# Varying a minibinder against KstR2

The binder covers a largely helical surface of KstR2, a bacterial HTH-type transcriptional repressor. Aromatic and aliphatic side chains form a hydrophobic patch there, bordered by serines and charged residues, many of them arginines.

Target sequence: MAADWREFGDDTLNAPLRAALECFAAHGYHGTSIRMVADVAGLSVPGLYHHHRSKQELLNKVVGAAMDELLAHTRAAAEDSDGTPAGRFDNIVTALILFHLSRRQHAFVASTEMRSMNPEVRAVHVASRDEEQEMISSAIAEGNESGEFDCPSPVDAARAVSSLCVSIANWYRPGGALDPNDIVAQYLGFCRSIAGRLDDAPAPRG

Starting minibinder, 79 residues: GLTPAEELRELIREMIRNGDLPPALEDRYEEADRKRRERGESDALFGAIFRAARALPPEAARALLEVFLNQNYDIDVRR

Folding the sequences together gives this model.
Amino acid sequence: MAADWREFGDDTLNAPLRAALECFAAHGYHGTSIRMVADVAGLSVPGLYHHHRSKQELLNKVVGAAMDELLAHTRAAAEDSDGTPAGRFDNIVTALILFHLSRRQHAFVASTEMRSMNPEVRAVHVASRDEEQEMISSAIAEGNESGEFDCPSPVDAARAVSSLCVSIANWYRPGGALDPNDIVAQYLGFCRSIAGRLDDAPAPRG
Amino acid sequence: GLTPAEELRELIREMIRNGDLPPALEDRYEEADRKRRERGESDALFGAIFRAARALPPEAARALLEVFLNQNYDIDVRR
Repeated sequence: MAADWREFGDDTLNAPLRAALECFAAHGYHGTSIRMVADVAGLSVPGLYHHHRSKQELLNKVVGAAMDELLAHTRAAAEDSDGTPAGRFDNIVTALILFHLSRRQHAFVASTEMRSMNPEVRAVHVASRDEEQEMISSAIAEGNESGEFDCPSPVDAARAVSSLCVSIANWYRPGGALDPNDIVAQYLGFCRSIAGRLDDAPAPRG
Repeated sequence: GLTPAEELRELIREMIRNGDLPPALEDRYEEADRKRRERGESDALFGAIFRAARALPPEAARALLEVFLNQNYDIDVRR
């Protein structure tokens, strides 16, 4: 994982979970039925229930897989940095942008359907999102101490960085005229501005 | 000249007038700005959001502003 944090291969979803992801992305949680998911997966309804006990469980597993993969990539990106707060910020944010470009459906469902989860399950995934935001805010706060950033509220800046990156999944269409590398460079620049980065030093190597 | 918060407010109002942003987001902006002022925080973050939104095509700028303003609002919902 550490050496490959920029790369997104095949996802780890089994066929029923991938079918659920497609249905949730297309119709929303409430507009999706177990029958729809079974049909997309090529299973009978009892066959689907053998592995997944409810629509809530399908949503939990789809969102959980998305959050787990995001955290794995951002943790690996942080570990691969040059050790400076600015380097760590750049790597974490780059991983976040790449996730929202590469896992568009996963990111979209996670951001739009967390409200549809039962509260106790939702709390688990909210905690995962808070861990991600803490990685960002701690890099900014440490960069304030080192003189790399001038950011009055690292917590609010981290929320804005997350908002910017999450928003990619809402508008980006793969296969269009836009080069993903240009989007990464542009959005990293916006995120550095949000954090109040004080120099033009090149981003640490990937 | 305008402060960063005033610039962002004007952009949001312009986008609403042009049909690029739902009108409900004006109320969410005003709530976010009020909370910022009550905490004594600078508006530098609003300036950074404004500059990003201005540099983006309308669809991407709308996506940013919807997520940013709804995310501030959603903190209260999870409590």

All structures and binding effects here are computed predictions, not experimental measurements. Each trial mutates the parent, meaning the best design so far, and is compared with it.

## Trial 1: L64R

Binder L64, in helix 4, rests against target L164. If you make L64R, predicted binding drops sharply. The variant cannot be placed on the target reliably, but a likely cause is the cost of burying a charge in a hydrophobic patch.

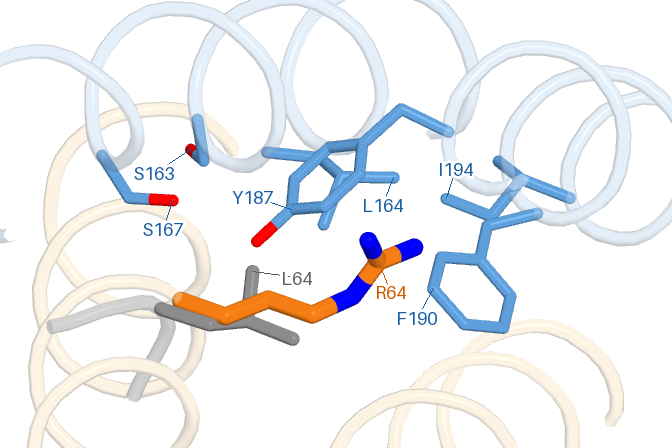
L64R laid onto the parent's pose, with the old side chain gray, the new one orange, and target S163, L164, S167, Y187, F190 and I194 blue. Only one of the repeated predictions is pictured each time, with dashes for its possible hydrogen bonds; some don't hold up in repeat predictions, and the text doesn't count them.

## Trial 2: F68H

One helical turn along, binder F68 touches target A160 and S163. Modelled engagement by the F68H variant intensifies, and it becomes the parent. Histidine keeps both contacts, and its polar ring may suit the serine better. Elsewhere, binder R39 gains a salt bridge to target D156, which could also contribute.

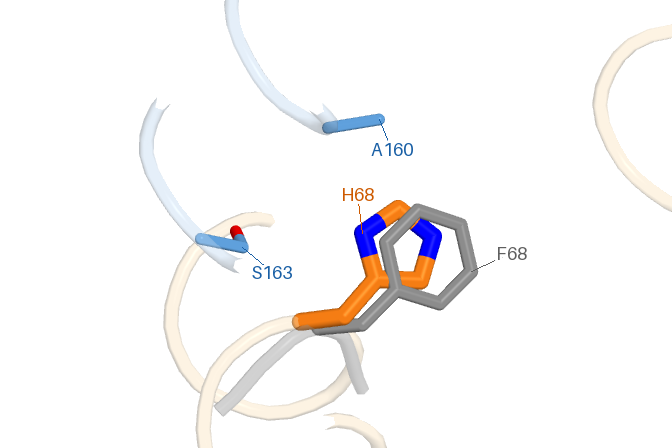
F68H with target A160 and S163.

## Trial 3: L56Q

Binder L56, in the loop before helix 4, lies against target Y187 and F190. If L56Q is introduced, binding is expected to weaken greatly. Glutamine reaches both rings and even hydrogen-bonds to Y187, but that bond probably cannot repay the cost of taking an amide out of water.

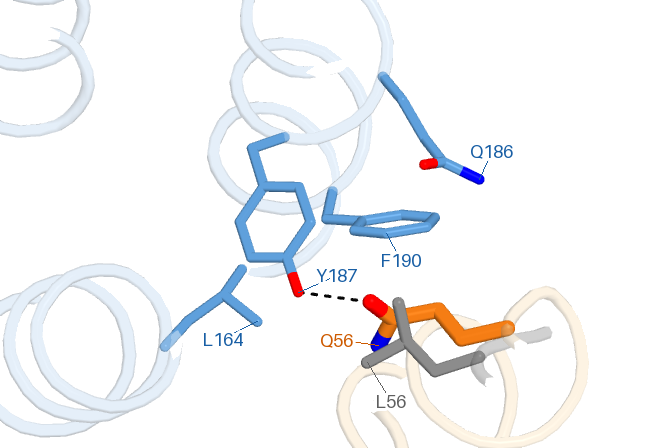
L56Q with target L164, Q186, Y187 and F190.

## Trial 4: A60P+L64Y+N70E

In binder helix 4, A60 touches target W171, L64 touches target L164, and N70 has no steady partner. If you make all three mutations, predicted binding goes up, and they are carried forward.

The pose shifts. P60 stays against W171, and E70 forms a salt bridge with target R115. Y64 meets target S163, L164 and S167 and hydrogen-bonds to the backbone of target A160. This trial alone cannot assign the credit to any one mutation.

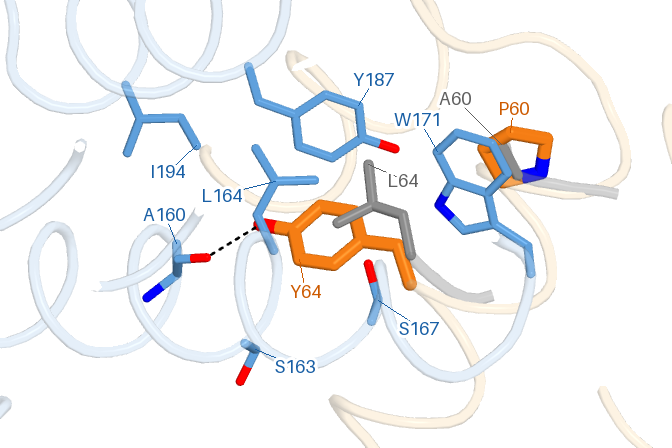
L64Y and A60P with target A160, S163, L164, S167, W171, Y187 and I194.

## Trial 5: H68E

Binder H68 sits against target A160 and S163. Computed engagement by the H68E variant is essentially unchanged, so the parent stays. Glutamate gives up A160 but hydrogen-bonds to S163, which fits the idea that this position suits polar side chains.

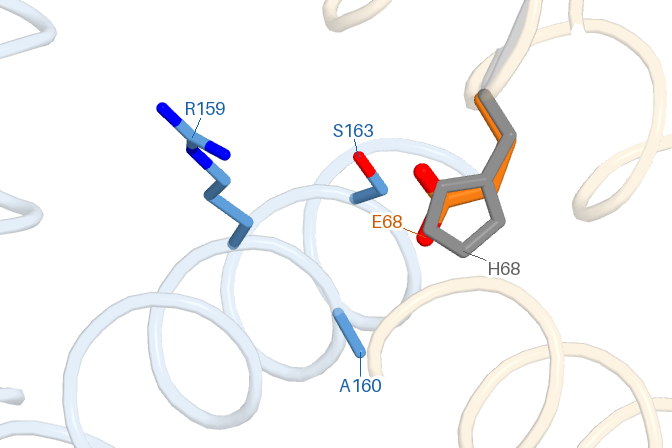
H68E with target R159, A160 and S163.

## Trial 6: L56W+A63R+I75Y

Binder L56 contacts target Y187 and F190, A63 in helix 4 contacts target W171, and loop residue I75 grazes target R115. If these mutations are introduced, predicted binding weakens severely.

In a shifted pose, W56 leaves Y187 and lies against target L164, F190 and I194, while Y75 finds no lasting partner. R63 touches W171, but binder E59 and P60 lose it. Added bulk may displace the binder, though the mutations' effects cannot be separated.

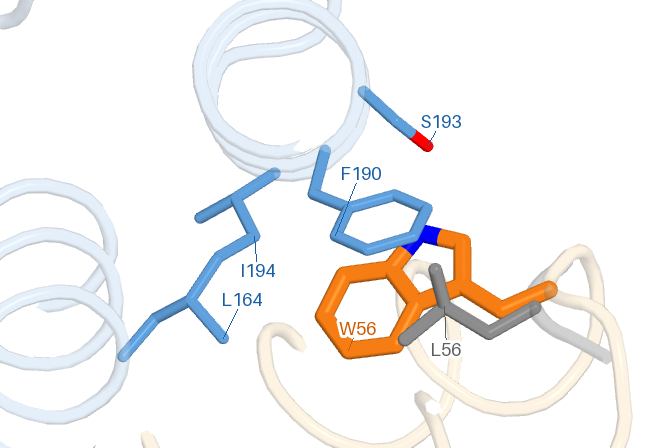
L56W with target L164, F190, S193 and I194, the parent laid onto the new pose.

## Trial 7: D76Q

Binder D76, in the C-terminal loop, leans on target R115. If you make D76Q, predicted binding stays put. Glutamine keeps the contact, suggesting that it needs no negative charge. Binder R78 loses its bonds to target T112 and E113 at no evident cost.

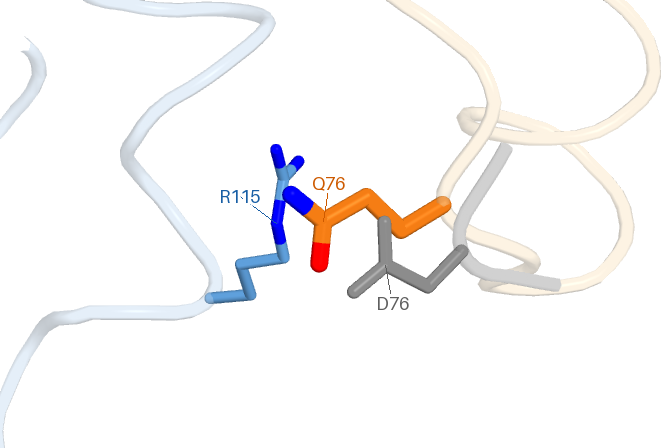
D76Q with target R115.

## Trial 8: L56P

The parent's L56 nestles against target Y187 and F190. Modelled engagement by the L56P variant wanes dramatically, and no trustworthy pose emerges. Proline has less reach than leucine and restricts the backbone, so it may both miss the rings and distort the loop.

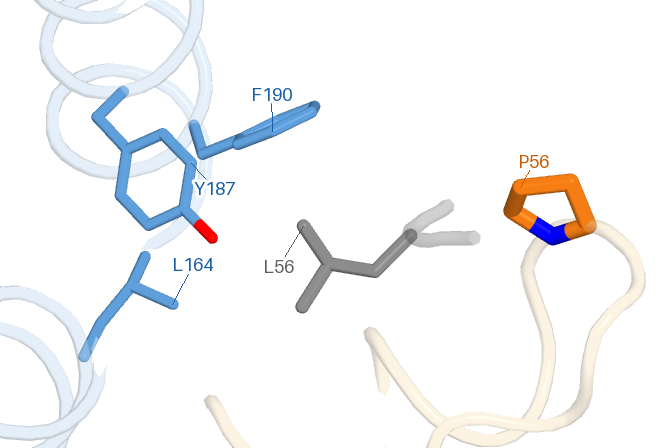
L56P laid onto the parent's pose, with target L164, Y187 and F190.

## Trial 9: R51K

Binder R51, in helix 3, only brushes target I194. If R51K is introduced, binding is expected to stay about the same. Lysine touches target S193 and hydrogen-bonds to its backbone, while binder Y64 loses its bond to target A160. Either long, positive side chain seems acceptable here.

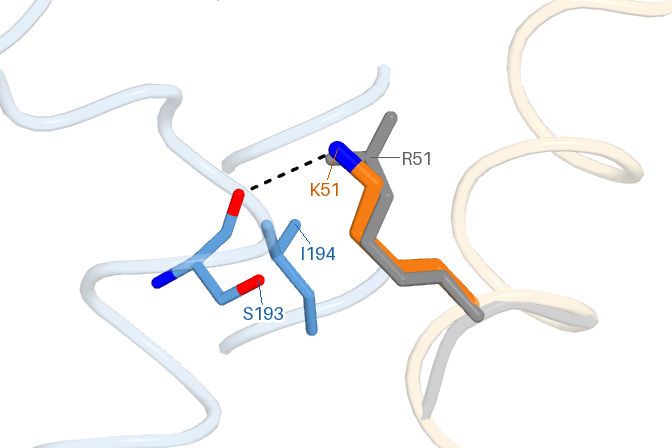
R51K with target S193 and I194.

## Trial 10: A52L+Y64H+D74Y

Binder A52, in helix 3, touches target I194. Y64 contacts target A160, S163, L164 and S167, and loop residue D74 forms salt bridges with target R115 and R122. If you make these mutations together, predicted binding goes down.

L52 now also reaches target L164 and F190, but H64 keeps only S163 and L164, and Y74 trades the salt bridges for a backbone hydrogen bond with R115. Binder Q71 also loses its bond to S163. Any of these changes could be responsible.

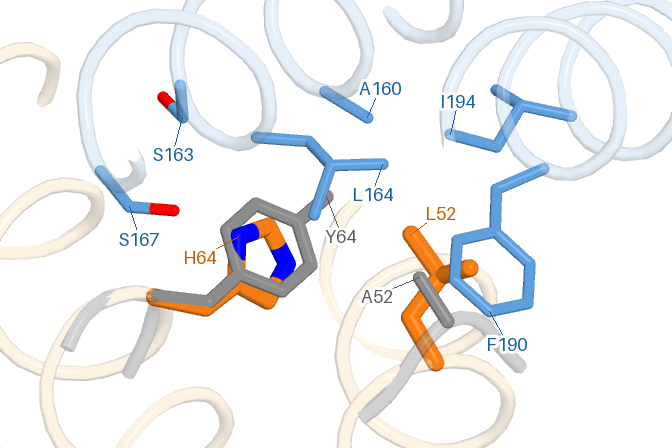
Y64H and A52L with target A160, S163, L164, S167, F190 and I194.

## Trial 11: Y64L

Binder Y64 hydrogen-bonds to the backbone of target A160 and lies across target S163, L164 and S167. Computed engagement by the Y64L variant strengthens, making it the parent.

Leucine touches just S163 and L164, so a compact hydrophobic fit appears to be worth more than tyrosine's extra contacts. Restoring it also clarifies trial 4: that gain belongs to A60P, N70E or both, and comes despite L64Y.

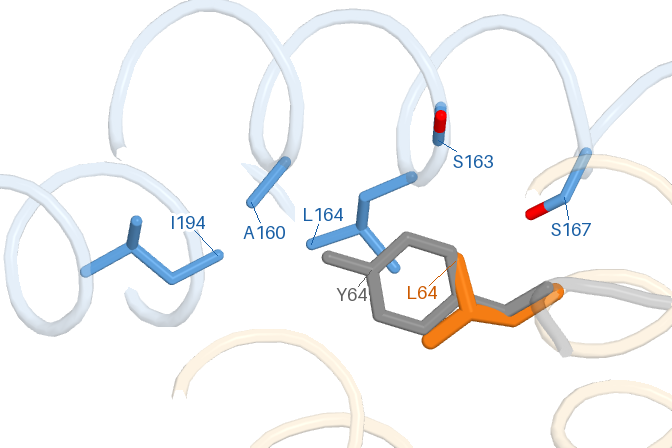
Y64L with target A160, S163, L164, S167 and I194.

## Trial 12: D76E

In this parent, D76 still rests on target R115. If D76E is introduced, predicted binding holds about level. The longer acid keeps that contact, while binder R78 loses its salt bridge to target E113. As with glutamine, position 76 looks tolerant.

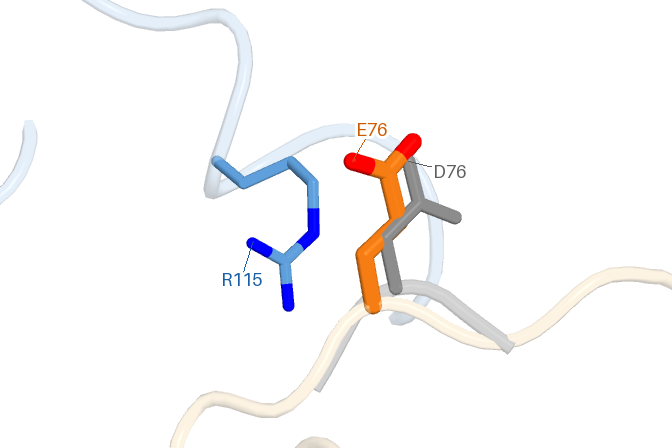
D76E with target R115.

## Trial 13: L64S

Binder L64 fits against target S163 and L164. If you make L64S, modelled binding falls steeply. Serine only skims target L164 and S167, and binder E41 and Q71 lose contacts elsewhere. It is probably too small and polar to fill this site.

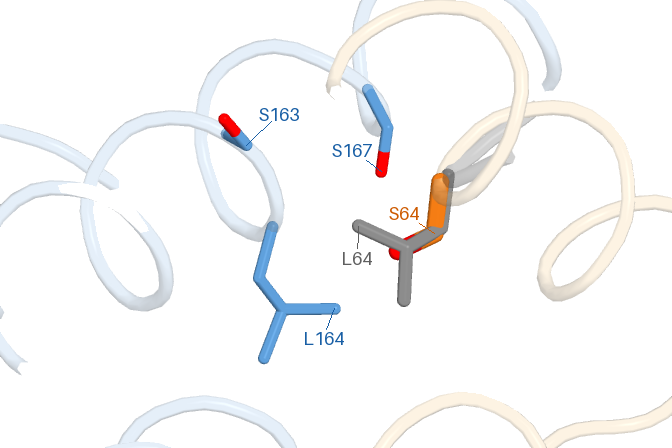
L64S with target S163, L164 and S167.

## Trial 14: E70D

Binder E70, in helix 4, now makes only glancing contact with target S111, T112 and R115. Predicted engagement by the E70D variant wanes.

Aspartate forms a salt bridge with R115, but binder Q71 loses its hydrogen bonds to target S162 and S163, and binder I75 loses its backbone bond with R115. The shorter acid may reach the arginine only by pulling its neighbours out of place.

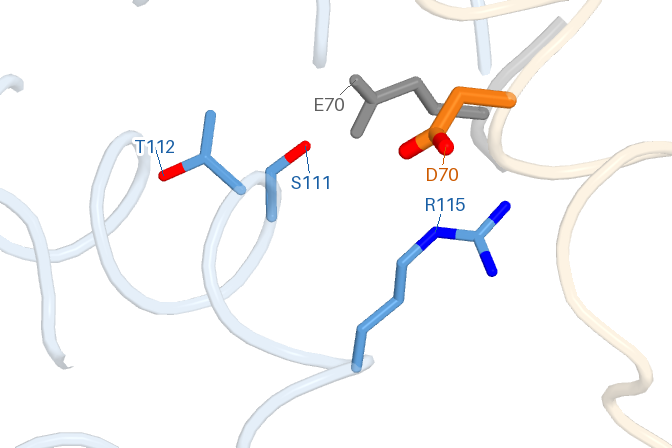
E70D with target S111, T112 and R115.

## Trial 15: L64W+Q71E+D74M

Binder L64 touches target S163 and L164. Q71, also in helix 4, lies against target R129 and hydrogen-bonds to target S162 and S163, while D74 pairs with target R115 and R122. If all three mutations are introduced, binding is expected to weaken.

The binder shifts, with W64 reaching target I194 and hydrogen-bonding to target S163 and the A160 backbone. Neither E71 nor M74 holds a steady contact. The lost polar interactions may outweigh the new ones, but no mutation can be singled out.

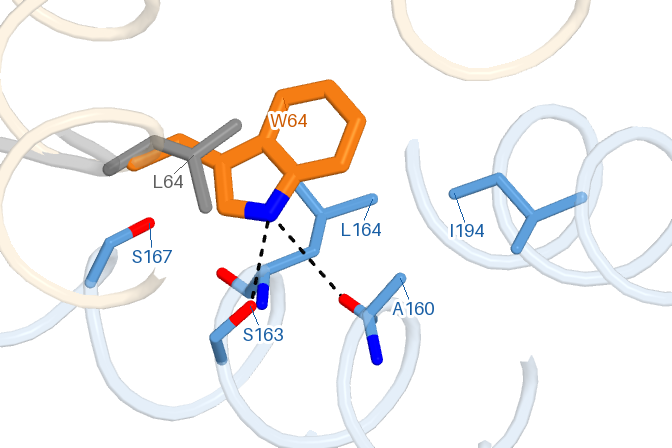
L64W with target A160, S163, L164, S167 and I194.

## Trial 16: L64V

The parent's L64 again starts against target S163 and L164. If you make L64V, predicted binding hardly moves, and leucine is retained. Valine contacts target L164 and S167. Set beside serine, this suggests that a smaller side chain is acceptable if it stays hydrophobic.

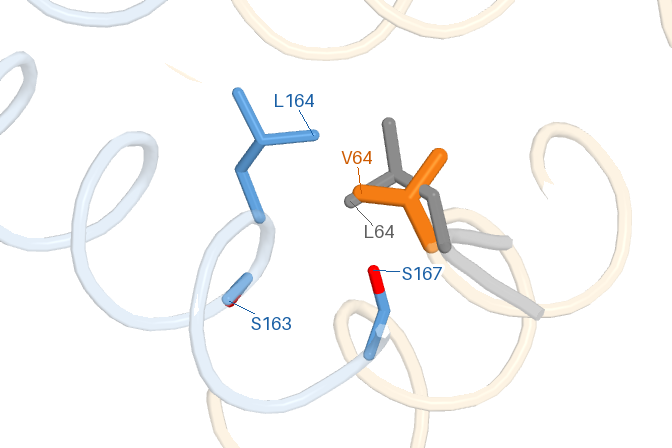
L64V with target S163, L164 and S167.

## Trial 17: D74E

Binder D74 forms salt bridges with target R115 and R122. Modelled engagement by the D74E variant persists at about the same level. Yet glutamate has no stable partner, and binder I75 loses its bond with R115. The contacts do not explain this result, though a negative charge near the arginines may be enough.

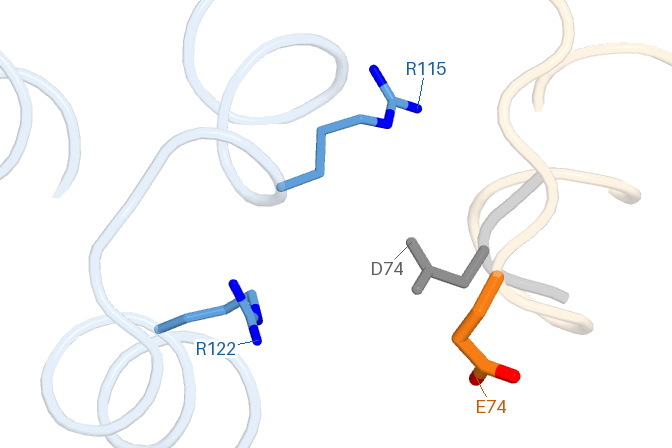
D74E with target R115 and R122.

## Trial 18: I75A

Binder I75, in the C-terminal loop, makes a backbone hydrogen bond with target R115. If I75A is introduced, predicted binding weakens. Alanine keeps no regular contact, binder D76 leaves R115, and binder Q71 loses its bond to target S163. Since alanine has the same backbone atoms, isoleucine's branched side chain may help by shaping the loop.

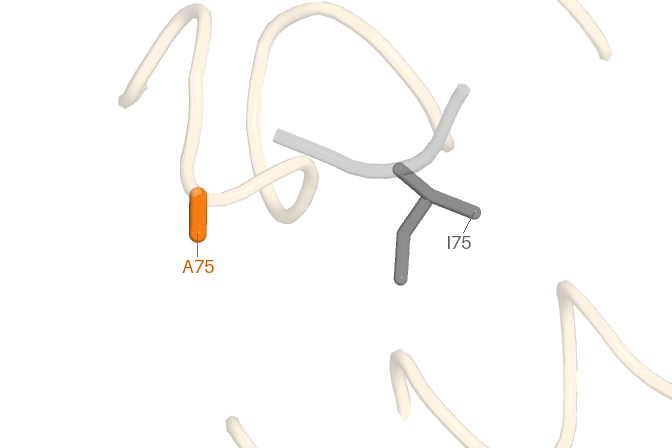
I75A, with the parent laid onto the new pose.

## The final design: A60P+F68H+N70E

The best design overall is the variant from trial 11. It is predicted to bind far better than the start, and its interface is modelled with confidence.

Final sequence: GLTPAEELRELIREMIRNGDLPPALEDRYEEADRKRRERGESDALFGAIFRAARALPPEPARALLEVHLEQNYDIDVRR

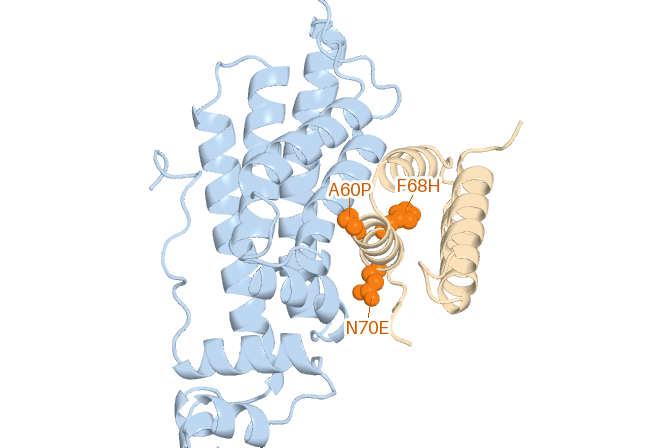
The final complex, with the target pale blue, the binder pale orange, and the side chains of A60P, F68H and N70E as orange spheres.

## What KstR2 wants from a binder

The predictions favor medium-sized aliphatic side chains on the hydrophobic patch: leucine at binder position 56 against target Y187 and F190, and leucine or valine at 64 against target L164. Avoid glutamine or proline at 56 and arginine or serine at 64, all of which carry large predicted penalties. Tyrosine at 64 also trails leucine.

Beside the target's serines, the models favor polar residues. Histidine at binder position 68 outranks phenylalanine, and glutamate does about as well as histidine. Binder Q71 hydrogen-bonds to target S162 and S163, though it is never varied alone. Binder P60, against target W171, and E70, near target R115, are supported as a pair, and shortening E70 to aspartate is disfavored.

In the binder's C-terminal loop, the predictions prefer isoleucine to alanine at 75 and accept either acid at 74. Position 76, like 51 in helix 3, tolerates similar polar replacements. Across this surface, an added hydrogen bond or salt bridge does not by itself improve predicted binding, so weigh each against the hydrophobic fit and neighbouring contacts it may cost.